# Side-chain swaps in a nanobody against a *Herbaspirillum* LprI family protein

The target is a lysozyme inhibitor LprI family protein from *Herbaspirillum*, and the sequence used may be one domain of it. The site is a mostly helical surface, edged by loops, that mixes polar and nonpolar side chains. The binder is a 121-residue nanobody. All structures and binding effects here are computed, and only experiments could confirm them.

Target sequence: MKNSLVVLTALSIVSSLALAGNGYCDSRPSPREQQNCYQNAIESNVSLIKQNYQFLMASPKLTQQQKQQLQNDQAAWGNKVDSYCNGNLMCLYESTASRYMYLAGMASRK

Starting nanobody: QVQLVESGGGSVQAGGSLRLSCAASGVTSSIDAMGWFRQAPGKQREFVAAIFIRSGTAYYADSVKGRFTITRDNAKNTMYLQMDSLKPEDTAVYYCNALVVLPGLPKYHYWGQGTQVTVSS

Computed backbone of the complex, before any changes:
Amino acid sequence: MKNSLVVLTALSIVSSLALAGNGYCDSRPSPREQQNCYQNAIESNVSLIKQNYQFLMASPKLTQQQKQQLQNDQAAWGNKVDSYCNGNLMCLYESTASRYMYLAGMASRK
Amino acid sequence: QVQLVESGGGSVQAGGSLRLSCAASGVTSSIDAMGWFRQAPGKQREFVAAIFIRSGTAYYADSVKGRFTITRDNAKNTMYLQMDSLKPEDTAVYYCNALVVLPGLPKYHYWGQGTQVTVSS
Repeated sequence: MKNSLVVLTALSIVSSLALAGNGYCDSRPSPREQQNCYQNAIESNVSLIKQNYQFLMASPKLTQQQKQQLQNDQAAWGNKVDSYCNGNLMCLYESTASRYMYLAGMASRK
Repeated sequence: QVQLVESGGGSVQAGGSLRLSCAASGVTSSIDAMGWFRQAPGKQREFVAAIFIRSGTAYYADSVKGRFTITRDNAKNTMYLQMDSLKPEDTAVYYCNALVVLPGLPKYHYWGQGTQVTVSS
């Protein structure tokens, strides 16, 4: 797979802006506003997951074995997250946030 | 801003237990999650566990599930990592982390200074 490391790295820096977390979303005054808040936060988390995954796949710090393991792990996570959460927006927010934390930690970013 | 102070690291024999603590201070109302990462010499830093503040839900790396337990004392802004059945491969510097999320601002990670955990065989 050809890697967009330079583009991904720039997008990762710029795209780390967050709309809201679950404390803010839960404080919205209506269920519709809470739902919209969570959907936007989940979308932000997914964007960051994709950016960090692509950064790691392009990183010279990982061996080919480590990249293969990451690729398999990413596919397994992607296949399970919707069924695990069964549409629950807080679960989806937290699952995507924790996946983001996992990938960002592996990237050793500050 | 947020400051994180870890404690509880040390040396133990394989099969032993340790409890890590992380106290958060400063502007803590915007912390969405707190967690632990670790880095062994020559390896990439890896996620260990996180706990989400409002739900209390915990997430674990597969390598520690069933052996480590993350909890939080909301009143003290302190997170704990109970580490049981420790193995030599758990040897690492453990870093406390706080994920801060505010509307319209970048996600920010605050990091502690790290605490060494050494598990000898």

Numbering runs sequentially along each chain, without an antibody numbering scheme. Every swap is made in the nanobody, and each variant is compared with the template, the best design up to that point.

## 1. Positions 59 and 104

Swapping Tyr59 to Leu and Gly104 to Ile is predicted to be very harmful. In the template, Tyr59 in CDR2 hydrogen-bonds to target Glu94 and lies against target Ser95 and Ser98, while Gly104 in CDR3 only grazes the target. The variant has no reliable binding geometry, and the swaps cannot be judged separately.

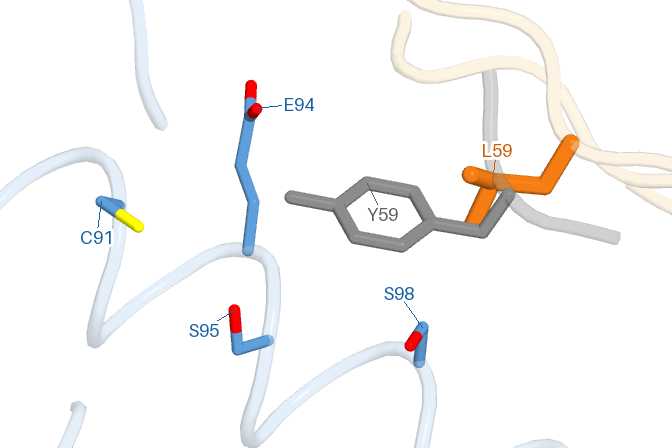
Tyr59 to Leu near target Glu94, Ser95 and Ser98, with the old side chain gray, the new one orange and target residues blue. The close-ups each come from a single predicted structure, whose polar contacts are dashed; only those that persist from model to model count as bonds in the text.

## 2. Positions 32, 107 and 109

Together, Asp32 to Asn, Lys107 to Pro and His109 to Asp are expected to hurt badly. Asp32 in CDR1 hydrogen-bonds to target Tyr93 and the Asn22 backbone. In CDR3, Lys107 bonds to target Asn45 and His109 to target Tyr100. Disturbing these polar contacts all at once may explain why no dependable complex emerges.

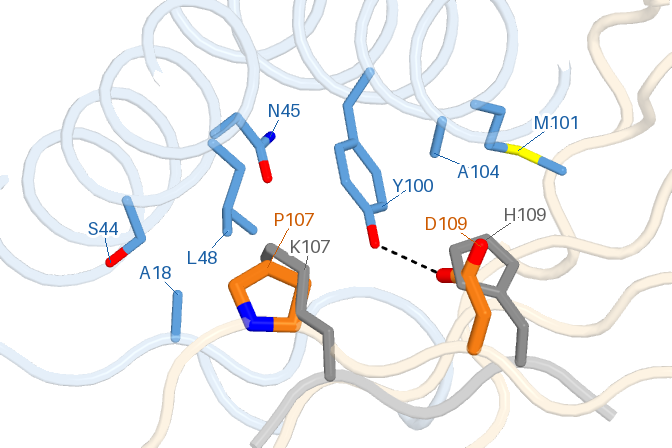
Lys107 to Pro and His109 to Asp, with target Asn45, Leu48, Tyr100 and Met101.

## 3. Positions 32, 55 and 105

The combination of Asp32 to Tyr, Ser55 to Arg and Leu105 to Lys is predicted to be strongly harmful. Leu105 in CDR3 has no stable contact here, but Asp32 bonds to target Tyr93 and Ser55 in CDR2 to target Glu94. Larger side chains may crowd those spots, though the variant's placement is too uncertain to tell.

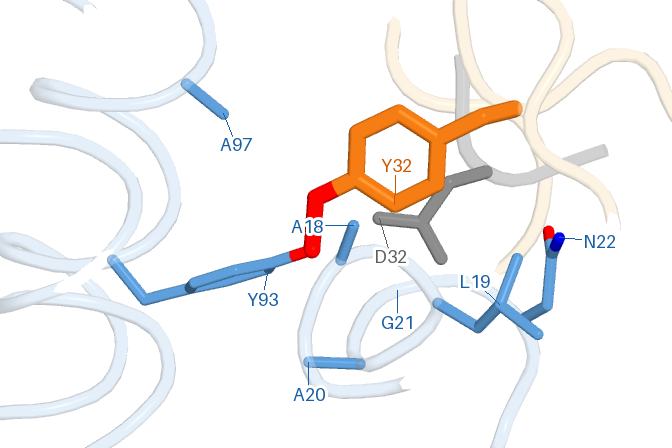
Asp32 to Tyr, with target Gly21, Asn22 and Tyr93.

## 4. Position 59

On its own, Tyr59 to Val is predicted to be harmless. Valine keeps contact with target Ser98 but gives up Glu94 and Ser95. The binder's Thr57 picks up a hydrogen bond to Glu94, which may compensate. The tyrosine appears dispensable here, but with no gain the template stays.

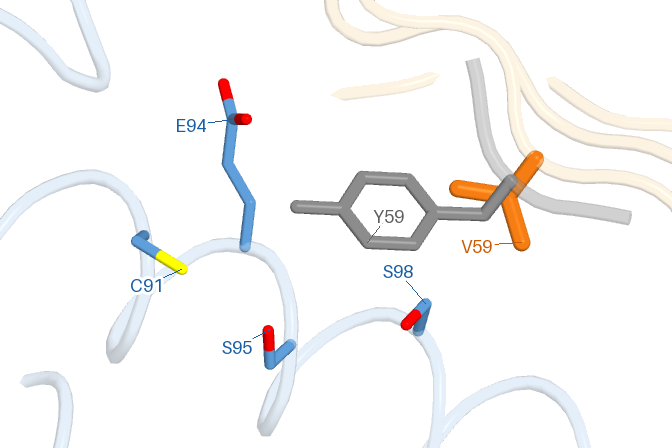
Tyr59 to Val, with target Glu94, Ser95 and Ser98.

## 5. Positions 57 and 59

Thr57 to Trp with Tyr59 to Phe is expected to hurt severely, and no credible complex results. Phenylalanine lacks the hydroxyl that can bond to target Glu94, and tryptophan replaces the small neighbour that stepped in for it in variant 4. Losing that backup, or adding bulk, could be the cause.

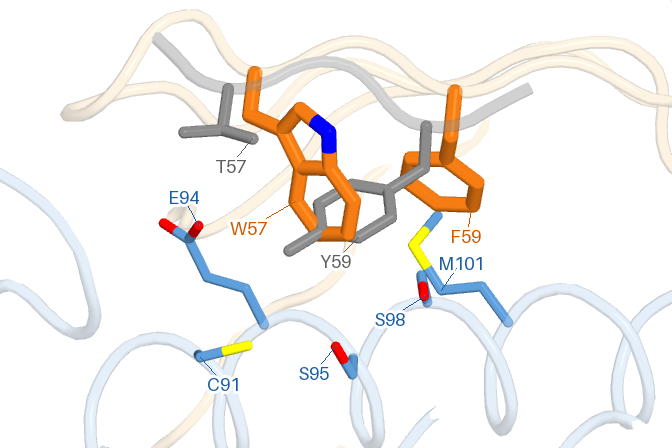
Thr57 to Trp and Tyr59 to Phe, with target Glu94, Ser95 and Ser98.

## 6. Positions 32, 52 and 55

Changing Asp32 to Gln, Phe52 to Leu and Ser55 to Asp is predicted to be very harmful. Phe52 in CDR2 normally covers target Glu94, Ala97 and Ser98. An aspartate at 55 would face the like charge of Glu94, but with three swaps and no trustworthy placement, repulsion is only one possibility.

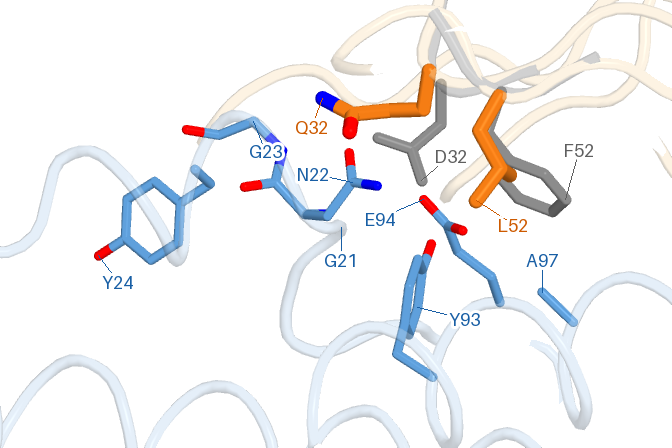
Phe52 to Leu and Asp32 to Gln, overlaid on the template's pose, with target Asn22, Tyr93, Glu94 and Ala97.

## 7. Position 102

Leu102 to Gly is predicted to be helpful. Neither residue at this CDR3 position does more than brush the target. However, the binder repositions, and its Leu105 now rests against target Tyr24, Asn40 and Ala41, while some contact with target Met101 and Ser98 is lost. Glycine's flexibility may let the loop settle differently. This variant becomes the template.

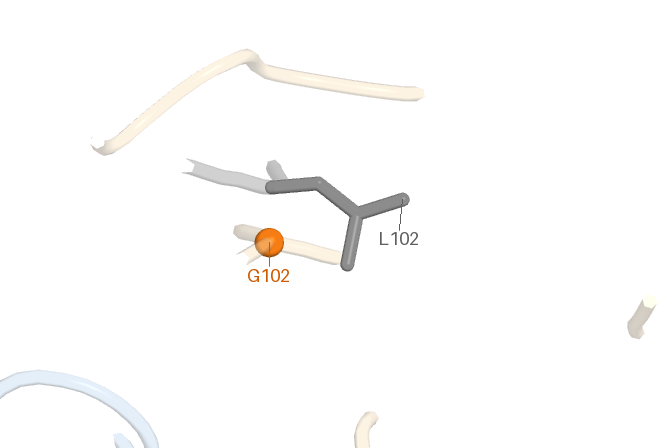
Leu102 to Gly, with no target residue close enough to be drawn.

## 8. Positions 54 and 102

Pairing Arg54 to Gly with Gly102 to Ala is expected to hurt greatly. The first swap removes a salt bridge from CDR2 to target Asp26, and the second restricts the newly flexible CDR3 position. Either could account for the lack of a well-defined complex.

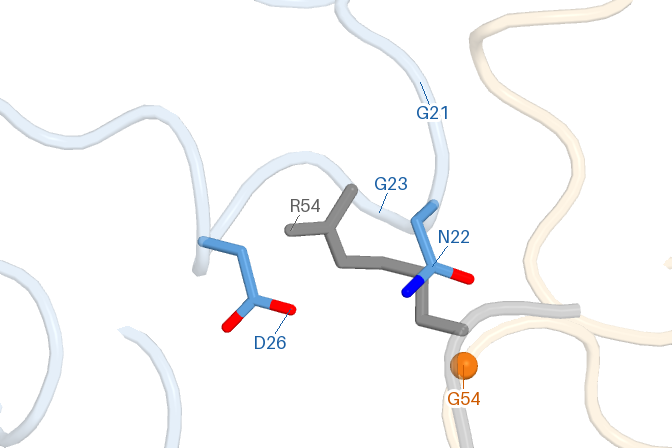
Arg54 to Gly, with target Asn22, Gly23 and Asp26.

## 9. Position 107

Lys107 to Leu alone is predicted to be highly harmful. Lysine lies along target Leu48 and Tyr100 while its amino group hydrogen-bonds to target Ser44 and Asn45. Leucine keeps the nonpolar contacts but cannot make those bonds, and the binder shifts. Hydrophobic contact alone seems insufficient here.

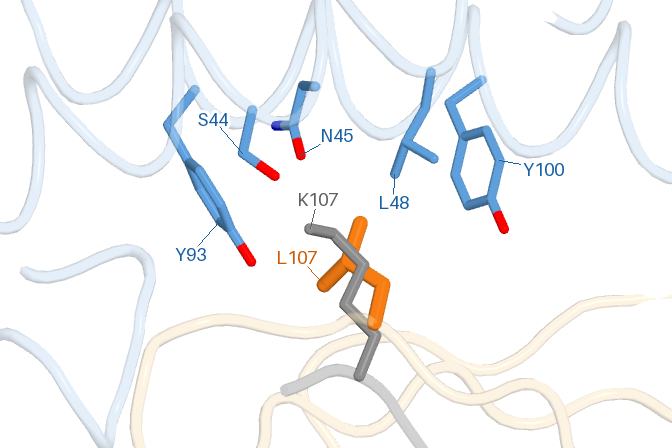
Lys107 to Leu, with target Ser44, Asn45, Leu48 and Tyr100.

## 10. Positions 99 and 105

Leu99 to Tyr plus Leu105 to Thr is expected to hurt. Tyr99 in CDR3 gains a hydrogen bond to target Asn45 and contacts target Tyr93, Ala97, Tyr100 and Met101. The smaller Thr105, however, loses leucine's hold on target Tyr24, Cys37, Asn40 and Ala41. That loss may outweigh the gain, although neither swap is tested alone.

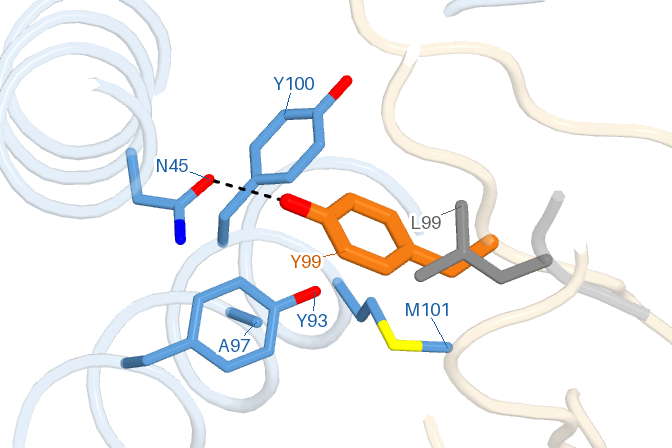
Leu99 to Tyr, with target Asn45, Tyr93, Tyr100 and Met101.

## 11. Position 50

The swap of Ala50 to Asp is predicted to be harmless. Alanine in CDR2 scarcely reaches target Met101, whereas aspartate hydrogen-bonds to target Ser98. The cost of pulling a charge out of water may cancel the benefit, and the template is unchanged.

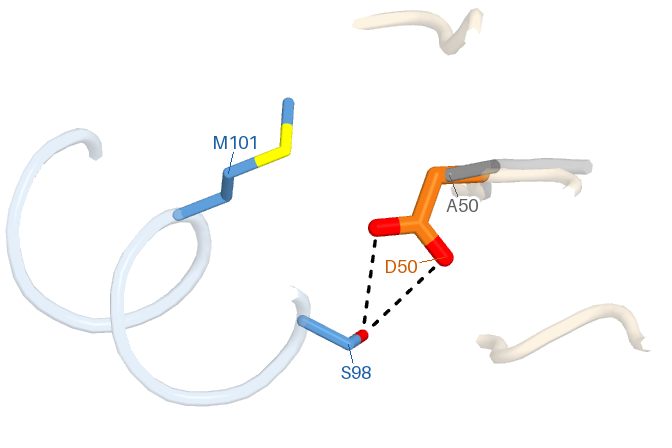
Ala50 to Asp, with target Ser98 and Met101.

## 12. Positions 59 and 105

Tyr59 to His and Leu105 to Arg are together predicted to be very harmful. His59 retains only target Ser98. Arg105 trades leucine's broad contact for a hydrogen bond to the backbone of target Asn40, and the binder's Lys107 loses its bond to target Ser44. Since valine was tolerated at 59 on the earlier template, arginine is the likelier culprit.

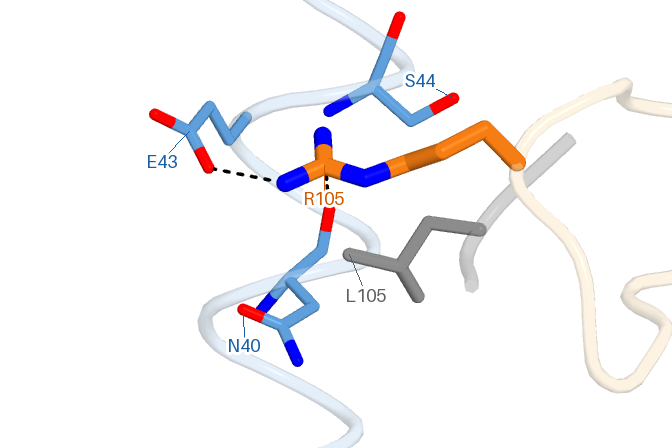
Leu105 to Arg, with the template overlaid on the variant's pose, beside target Asn40, Glu43 and Ser44.

## 13. Positions 32 and 52

Combining Asp32 to Asn with Phe52 to Ser is expected to hurt badly. Asp32 bonds to target Tyr93 and the Gly23 backbone, and the Phe52 ring covers target Glu94 and Ala97. The variant removes both the charge and the ring and cannot be placed reliably, leaving their separate roles unresolved.

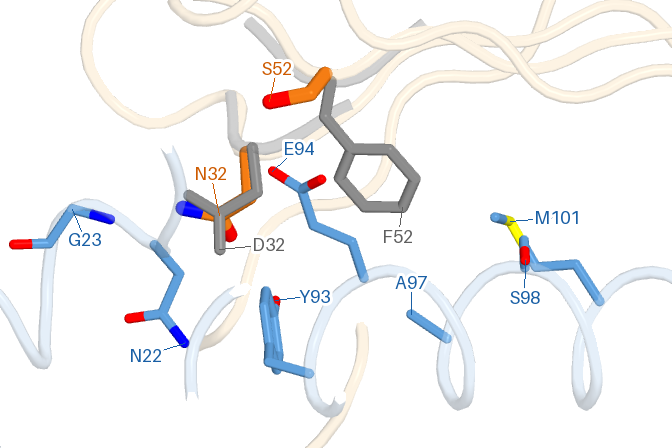
Asp32 to Asn and Phe52 to Ser, overlaid on the template's pose, with target Gly23, Tyr93, Glu94 and Ala97.

## 14. Position 107

Lys107 to Gln is predicted to be strongly harmful. Glutamine keeps the bond to target Asn45 and the contact with Leu48, but loses target Ser44 and Tyr100, and the binder moves. Taken with the leucine result, this suggests that the position needs lysine's combination of a long hydrocarbon stem and a charged, hydrogen-bonding tip.

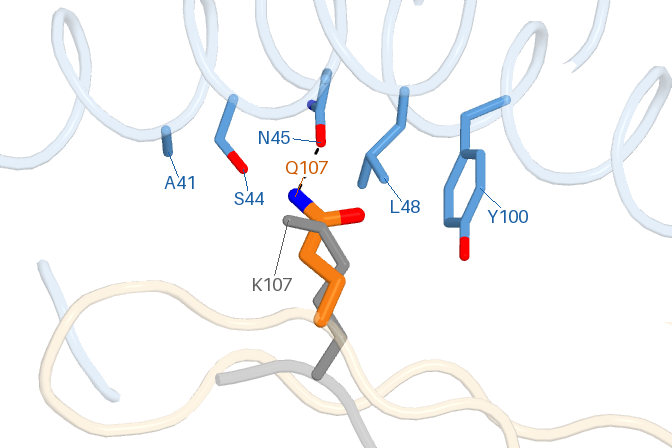
Lys107 to Gln, with target Ser44, Asn45, Leu48 and Tyr100.

## 15. Positions 50 and 105

Ala50 to Asp with Leu105 to Phe is expected to help. Asp50 again bonds to target Ser98. Phe105 keeps target Cys37, Asn40 and Ala41, and exchanges Tyr24 for Cys25 and Ser44. Because Asp50 alone made no difference on this template, the gain probably comes from the broader ring, perhaps aided by the aspartate. Both swaps enter the template.

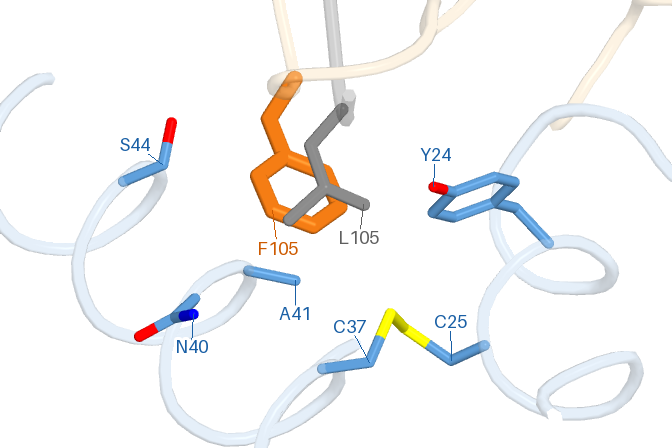
Leu105 to Phe, with target Cys25, Cys37, Asn40, Ala41 and Ser44.

## 16. Positions 97, 106 and 109

The CDR3 swaps Asn97 to Met, Pro106 to Arg and His109 to Leu are jointly predicted to be helpful. Met97 sits against target Met101, which asparagine hardly reached. Leu109 gives up histidine's bond to target Tyr100 and meets target Ala104 instead. Position 106 has no stable contact before or after. Better nonpolar matching is a plausible reason, but no swap is isolated, and all three are carried forward.

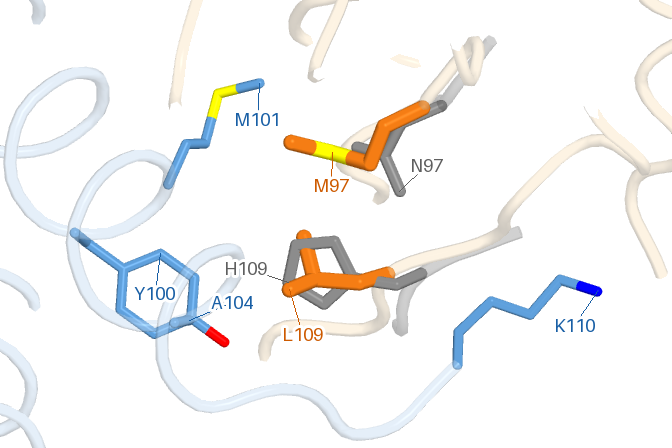
Asn97 to Met and His109 to Leu, with target Tyr100, Met101 and Ala104.

## 17. Positions 29 and 57

Ser29 to Phe with Thr57 to Ser is predicted to be harmless. Position 29 in CDR1 makes no lasting contact either way, and Ser57 preserves threonine's hydrogen bond to target Glu94. The binder's Tyr59 loses its bonds to target Ser95 without evident cost. The template is retained.

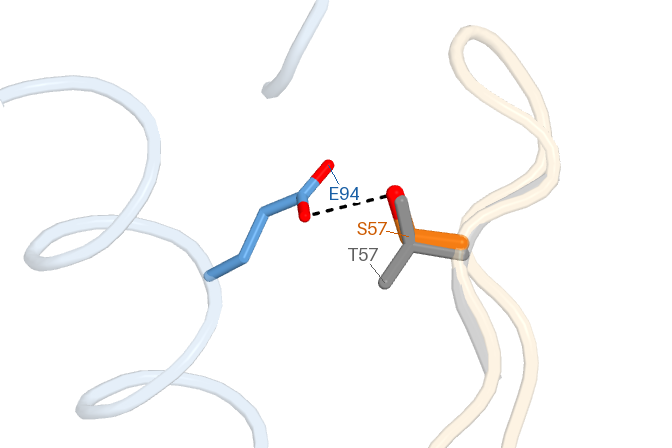
Thr57 to Ser, with target Glu94.

## 18. Positions 32, 50 and 54

Asp32 to Ile, Asp50 to Glu and Arg54 to His are expected to hurt in combination. Ile32 touches target Gly21 but loses the bond to Tyr93. Glu50 still bonds to target Ser98, while His54 reduces the salt bridge with target Asp26 to a hydrogen bond. The binder's Thr57 also loses its bond to target Glu94. Weaker polar anchoring may be responsible, and the template stays.

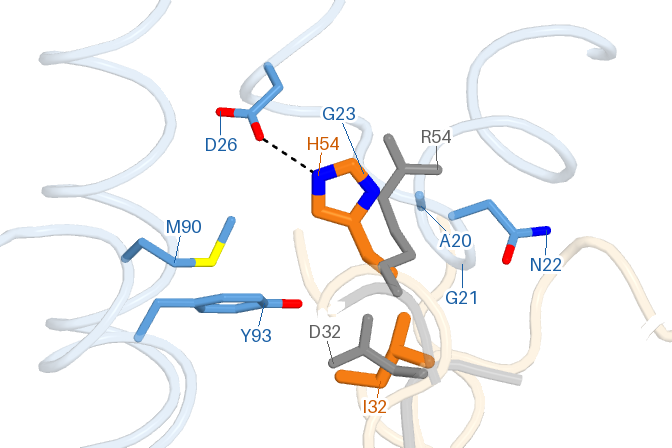
Arg54 to His and Asp32 to Ile, with target Gly21, Gly23, Asp26 and Tyr93.

## The resulting design

Variant 16 is the best overall, with a confidently modelled interface and predicted binding far better than at the start. It carries Ala50 to Asp, Asn97 to Met, Leu102 to Gly, Leu105 to Phe, Pro106 to Arg and His109 to Leu.

Final nanobody: QVQLVESGGGSVQAGGSLRLSCAASGVTSSIDAMGWFRQAPGKQREFVADIFIRSGTAYYADSVKGRFTITRDNAKNTMYLQMDSLKPEDTAVYYCMALVVGPGFRKYLYWGQGTQVTVSS

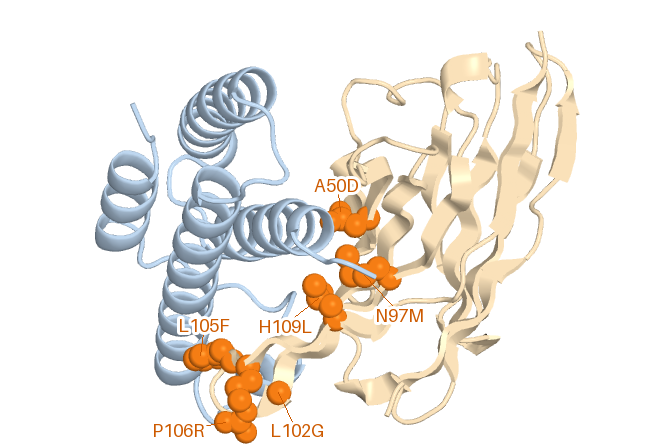
The whole final complex, with the target pale blue, the binder pale orange and side chains that differ from the start as orange spheres.

## What the target wants from a binder

In CDR3, the predictions favor lysine at 107, reaching past target Leu48 and Tyr100 to Ser44 and Asn45, and glycine over leucine at 102. They also favor a large nonpolar side chain at 105, such as phenylalanine, against target Cys37, Asn40 and Ala41. Nonpolar residues at 97 and 109 appear to suit target Met101 and Ala104, though they were only tested as part of a group.

In CDR1 and CDR2, the favored pattern is Asp32 against target Tyr93, an aromatic ring at 52 over target Glu94 and Ala97, Arg54 paired with target Asp26, and small hydroxyl side chains at 55 and 57 for Glu94. This evidence comes from combined swaps. Positions 50 and 59 allow some variation, while framework residues Phe37, Gln44, Arg45, Phe47 and Trp111, never varied, contact the target's C-terminal stretch.

The predictions argue most clearly against leucine or glutamine at 107. More tentatively, they disfavor polar or charged residues at 105, added bulk at 55 or 57, and trading away an established anchor for a new contact elsewhere.